Reshaping a nanobody against a protein adenylyltransferase

The target was a protein adenylyltransferase, or possibly one domain of it. The binding site combined a helical face, a neighboring strand and nearby loops, mixing exposed hydrophobic side chains with charged ones.

Target sequence: MKREQALKLLREHKQEFEEQYGITRLGIFGSVARDEAVDSSDVDVVVEMPPDMFARVSLKEELETIFRSKVDLVRYWRRMNHYLKRRIDREAYYV

Starting nanobody: QVQLQESGGGLVQAGGSLRLSCAASGRKSSGYIMAWFRQTPGKEREFVAAINVVEGKTLYADSVKGRLTISRGNAKNTVSLQMNVLKPDDTAVYYCAAIQDDGDSLTYYWGQGTQVTVSS

Residues are numbered sequentially along each chain, without an antibody numbering scheme. Every structure here, and every gain, loss or tie, was a computational estimate rather than a measurement.

At the start, the nanobody's CDR1 and CDR2 covered the target's Met53 and Phe54, and its framework met target Glu61. CDR3 lay along target Arg56, Val57 and Lys60 and hydrogen-bonded to Arg75 on the strand. Each design swapped nanobody residues in the template, the best sequence so far, and was compared with it.

In the I99G/L106F variant, the binder's predicted hold on the target was much weaker. Ile99 and Leu106 had both rested against the target's Val57. Gly99 had no side chain to offer, and Phe106 kept Val57 but let go of target Arg56. Losing that close hydrophobic fit probably hurt, and the template stayed.

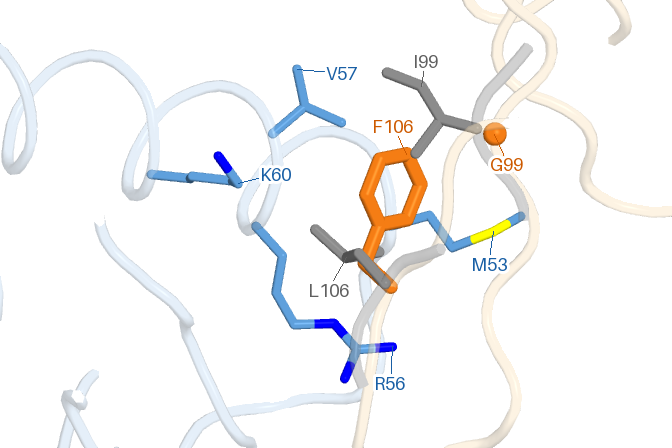
I99G and L106F near target Arg56 and Val57, with old side chains in gray, new ones in orange and target residues in blue. Dashes in these pictures mark polar contacts in a single prediction; the discussion ignores those that don't recur across predictions.

The short version for I99V/L106I was likely worse binding. Val99 touched target Met53 in place of Val57, while Ile106 kept Val57 but traded Arg56 for Lys60. Both swaps preserved hydrophobic character, which suggested that shape mattered here too.

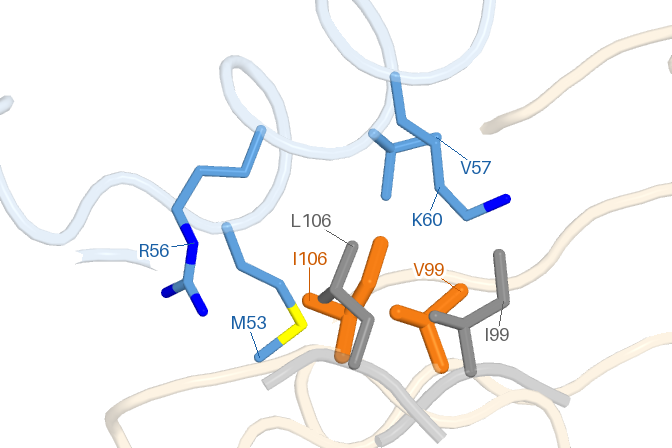
I99V and L106I beside target Met53, Arg56, Val57 and Lys60.

For N52D/S105R, the predicted consequence for complex formation was a gain. Ser105 had only grazed the target, whereas Arg105 formed a salt bridge with target Asp72 and lay against Val74 and Leu84. Arginine plausibly suited this spot because it carries a positive tip on a long, partly nonpolar stem. The binder's new Asp52 also settled closer to target Phe54, so the credit could not be divided. This design became the template.

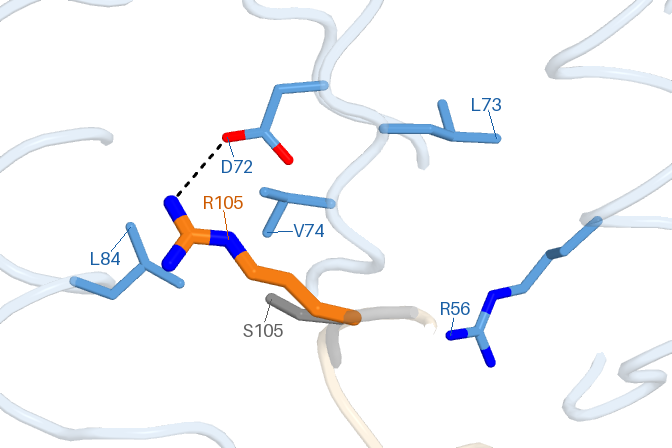
S105R among target Asp72, Val74 and Leu84.

With Y32A/L106I in place, the binder was expected to bind more loosely. Ala32 gave up the tyrosine's faint touch on target Met53. Ile106 kept Arg56 and Val57 on the target but shifted from Met53 toward Lys60. Contacts gained elsewhere, including a hydrogen bond from binder Tyr108 to target Glu61, evidently did not compensate.

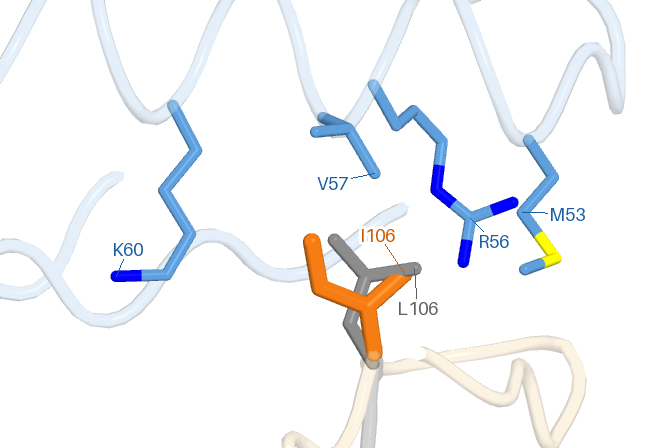
L106I with target Met53, Arg56, Val57 and Lys60.

The modelled grip of V54D/K57R on the target tightened. Like the lysine before it, binder Arg57 leaned on target Phe54, but it also made a salt bridge with the target's Asp52. Binder position 54 had no lasting contact before or after, making the new charge pair the likelier explanation. Both swaps joined the template.

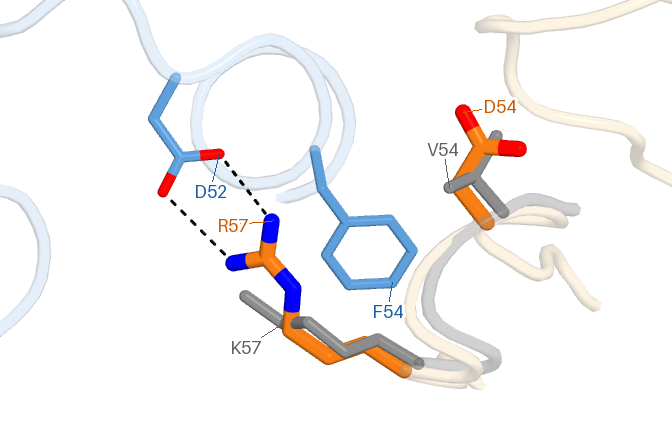
K57R and V54D shown with the target's Asp52 and Phe54.

In the D104F/Y108F variant, the predicted hold was far weaker. Phe104 retained the backbone hydrogen bonds to target Arg56 and Arg75, but replaced the aspartate's bonds to Trp77 and Asn81 with bulk against Met80, Asn81 and Leu84. Binder Arg105 lost target Val74, while Phe108 still met target Lys60 as the tyrosine had. The ring at 104 may have crowded the loop.

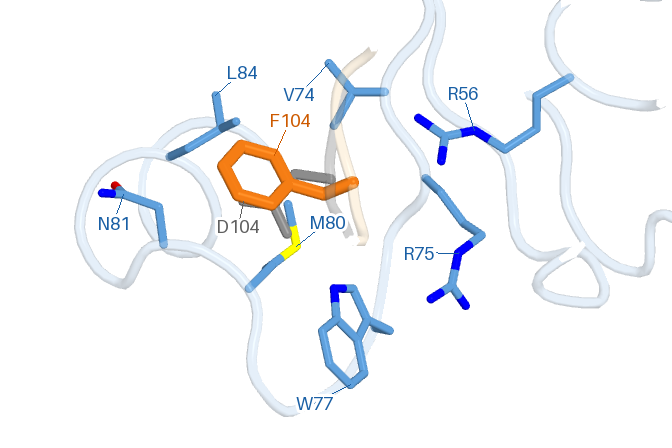
D104F amid target Arg56, Arg75, Trp77, Met80, Asn81 and Leu84.

The verdict on L106R/Y108F was likely much worse binding. Arg106 left the leucine's place against target Arg56 and Val57 and brought a positive charge close to target Lys60, where repulsion would be expected. Phe108 lost touch with that lysine. The loop's backbone bonds rearranged as well, with binder Asp104 releasing target Arg56 and Arg75.

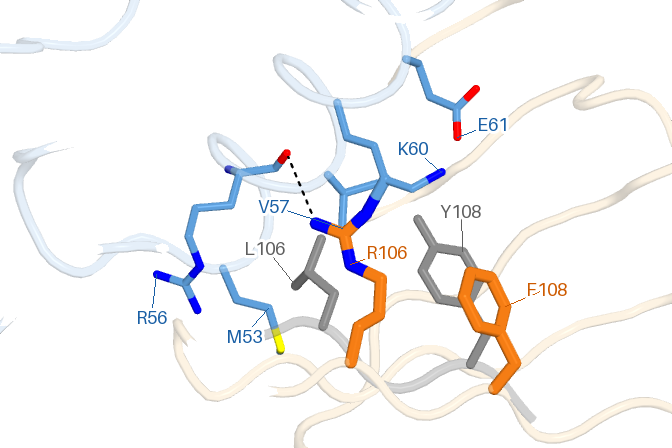
L106R and Y108F near target Arg56, Val57 and Lys60.

For L106E/Y108D, the computed effect on complex formation was a large loss. The model could not place this binder with confidence, so there were no new contacts to read. Acids might seem natural partners for target Arg56 and Lys60, but they replaced side chains that had nestled against those residues and Val57. That nonpolar contact was probably worth more than added charge.

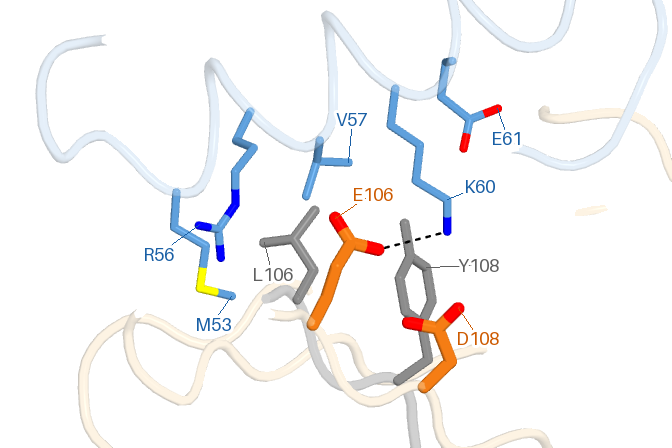
L106E and Y108D with target Arg56, Val57, Lys60 and Glu61.

Once D52I/G103D was introduced, the binder was predicted to bind about as before. Binder Ile52 touched target Phe54, as the aspartate had. Asp103 gave up the glycine's backbone hydrogen bonds to target Arg75 and Trp77 and merely brushed Asn81 and Leu84. Binder Ala50 gained contact with Phe54 while other contacts faded, so gains and losses may have cancelled. The template was unchanged.

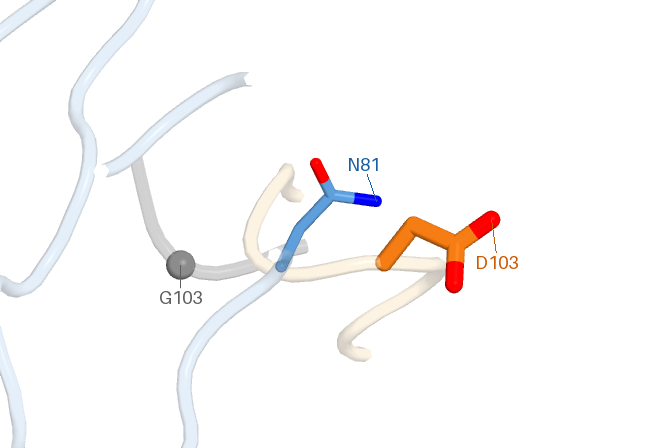
G103D near target Asn81, with the old binder laid onto the new pose.

The predicted grip of A50V/G103I loosened. Val50 made fuller contact with target Phe54 than alanine had, but binder Leu59 lost that same ring. Ile103 lacked the glycine's bonds to target Arg75 and Trp77. Since the tied design had lacked them too, the stiff, branched side chain may have been an additional burden.

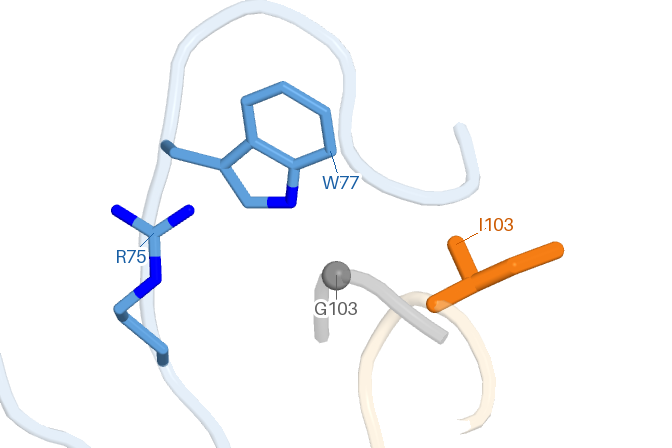
G103I next to target Arg75 and Trp77.

In the A50G/L106A variant, the computed hold was much weaker. Binder position 50 only skimmed target Phe54 either way, but Ala106 was too short to reach the leucine's partners, target Arg56 and Val57. Binder Asp104 also lost its bonds to target Arg56, Trp77 and Asn81, suggesting that the leucine helped seat the surrounding loop.

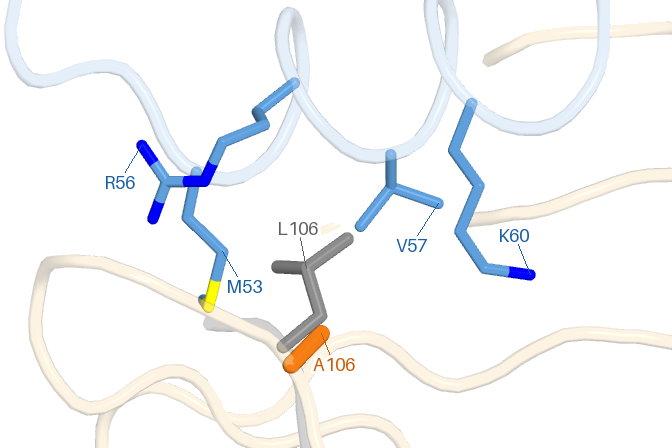
L106A facing target Met53, Arg56, Val57 and Lys60.

In short, R57G/G103P meant likely worse binding. Binder Gly57 forfeited the salt bridge to target Asp52 and most of the contact with Phe54. Pro103 sat against target Trp77 without the glycine's hydrogen bonds, and its neighbor Asp104 lost the backbone bond to target Arg56. Either the missing arginine or the rigid proline could have been responsible.

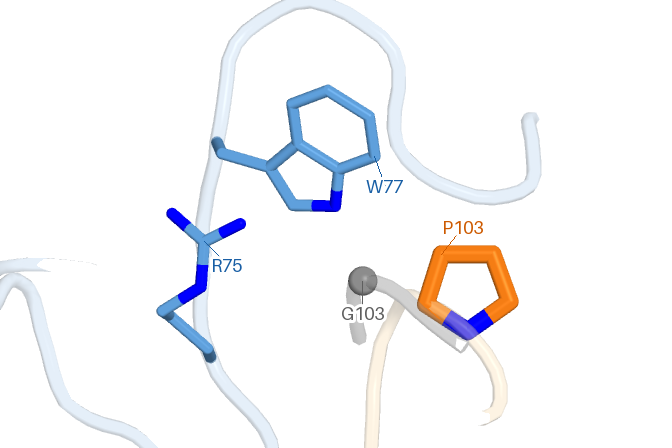
G103P beside target Arg75 and Trp77.

The modelled consequence of L59F/L106P for the complex was a large loss. Phe59 kept the leucine's contacts with target Phe54 and Ser58. Pro106 held on to target Val57 but not Arg56, and binder Gly103 lost its bond to target Arg75. Proline restricts the backbone and has little reach, so it seemed the likelier cause.

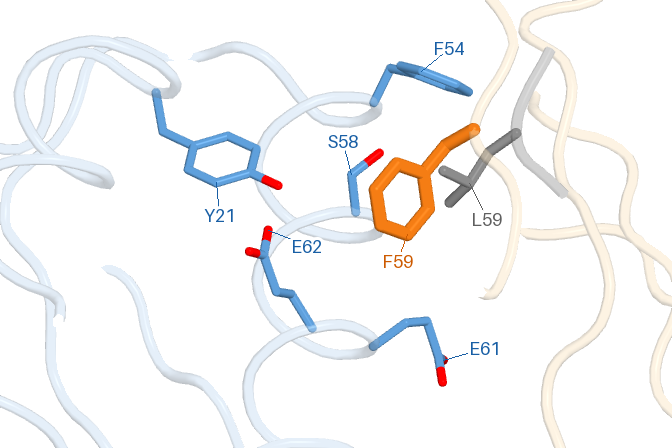
L59F near target Phe54, Ser58 and Glu61.

With G103W/D104F adopted, the binder was expected to bind more loosely. Trp103 kept a backbone bond to target Arg75 and lay against Trp77 instead of hydrogen-bonding to it. Phe104 again exchanged the aspartate's bonds to target Trp77 and Asn81 for contact with Met80, Asn81 and Leu84. Extra aromatic surface apparently did not pay at this part of the loop.

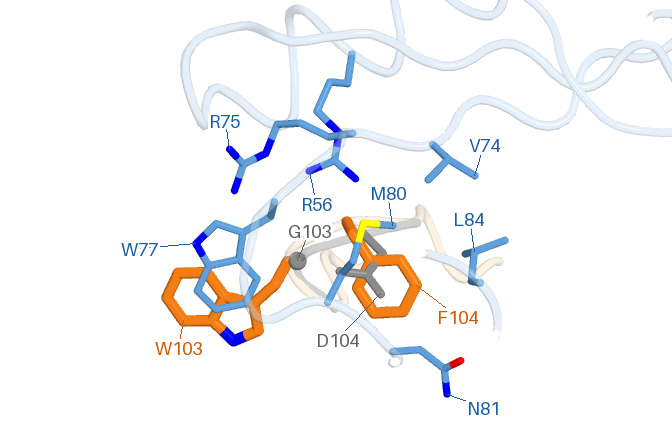
G103W and D104F with target Arg75, Trp77, Met80, Asn81 and Leu84.

The computed grip of I99Y/G103V loosened sharply. Tyr99 preserved the contact with target Val57 and added a hydrogen bond to Glu61. Val103, however, lost the glycine's bonds to target Arg75 and Trp77, and binder Asp104 came away from target Arg56. Added bulk at either position may have disturbed the loop, though the contacts did not fully explain so large a drop.

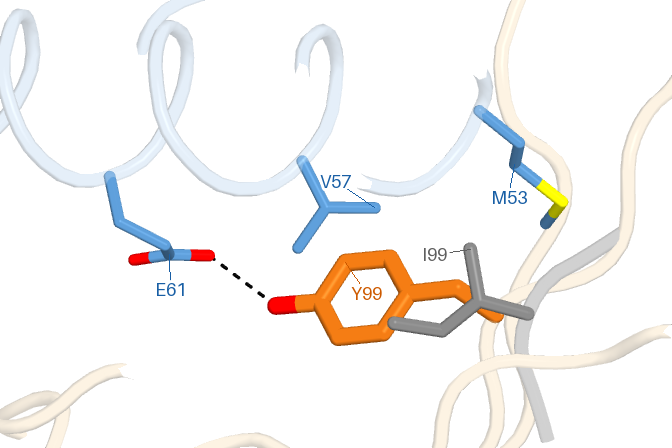
I99Y alongside target Met53, Val57 and Glu61.

In the D101S/G103A variant, the predicted hold was weaker. Ser101 still touched target Met53, but the aspartate's salt bridge with Arg56 became a hydrogen bond from a neutral side chain. Ala103 only brushed target Arg75 and Trp77, where glycine had bonded. Both changes thinned the polar contacts, and either could have contributed.

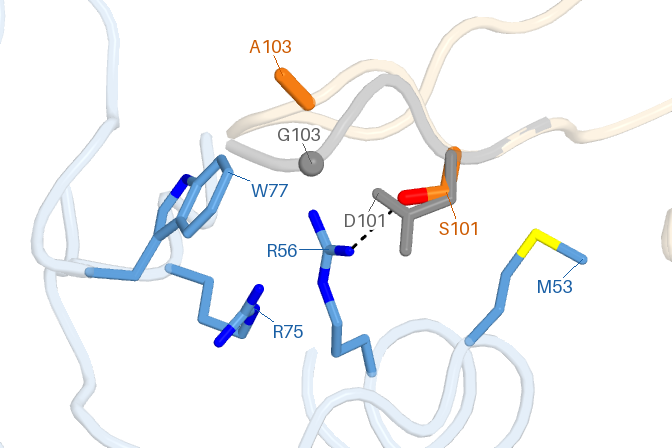
D101S and G103A near target Met53, Arg56, Arg75 and Trp77.

The short version for E55G/D104G was likely better binding. Binder position 55 had no persistent contact in either form. Gly104 shed the aspartate's contacts with target Trp77, Met80 and Asn81, yet kept the backbone bonds to Arg56 and Arg75. Binder Arg105 gained steady contact with target Leu84, while Gly103 lost its bond to Arg75. The contacts alone did not explain the gain. Glycine may have let the loop settle more comfortably, which would also fit the poor showing of phenylalanine, but the swap at 55 could have helped too. Both were kept.

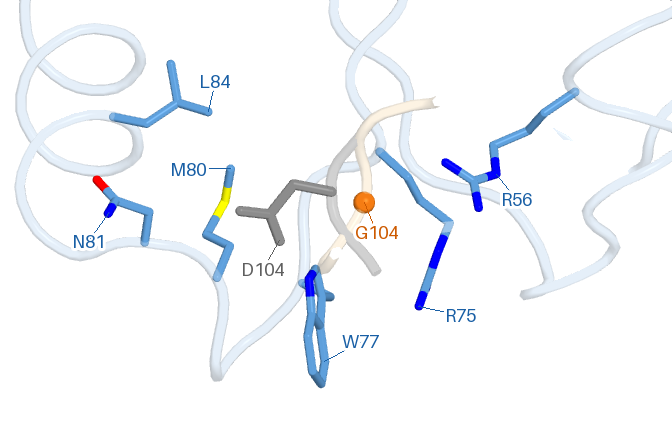
D104G among target Arg56, Arg75, Trp77, Met80, Asn81 and Leu84.

That design, carrying N52D/V54D/E55G/K57R/D104G/S105R, was the best overall. It had a confidently modelled interface and was predicted to bind far better than the starting nanobody.

Final sequence: QVQLQESGGGLVQAGGSLRLSCAASGRKSSGYIMAWFRQTPGKEREFVAAIDVDGGRTLYADSVKGRLTISRGNAKNTVSLQMNVLKPDDTAVYYCAAIQDDGGRLTYYWGQGTQVTVSS

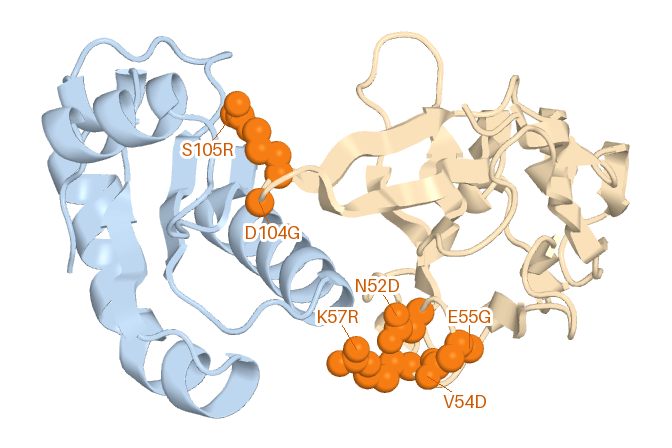
The whole final complex, with the target in pale blue, the binder in pale orange and side chains that differ from the start as orange spheres.

Because the swaps came in pairs, the lessons for individual positions remained inferences. On the helical face, the predictions favored a close hydrophobic fit: binder Ile33 over target Met53 and Phe54, Ile99 and Leu106 against Val57, and Tyr108 along Lys60. Every design that replaced Ile99, Leu106 or Tyr108 fared worse, even with conservative swaps. Around that patch, the predictions favored well-placed charge pairs, with binder Arg57 meeting target Asp52, binder Asp101 meeting target Arg56, and binder Arg105 meeting target Asp72.

Near the strand, they favored a slim CDR3 whose backbone could bond to target Arg56, Arg75 and Trp77. Glycine at binder positions 103 and 104 served best overall, although Asp103 was tolerated in one pairing. The things to avoid were hydrophobic or rigid side chains at those positions, and any charge, shortening or reshaping in place of Leu106.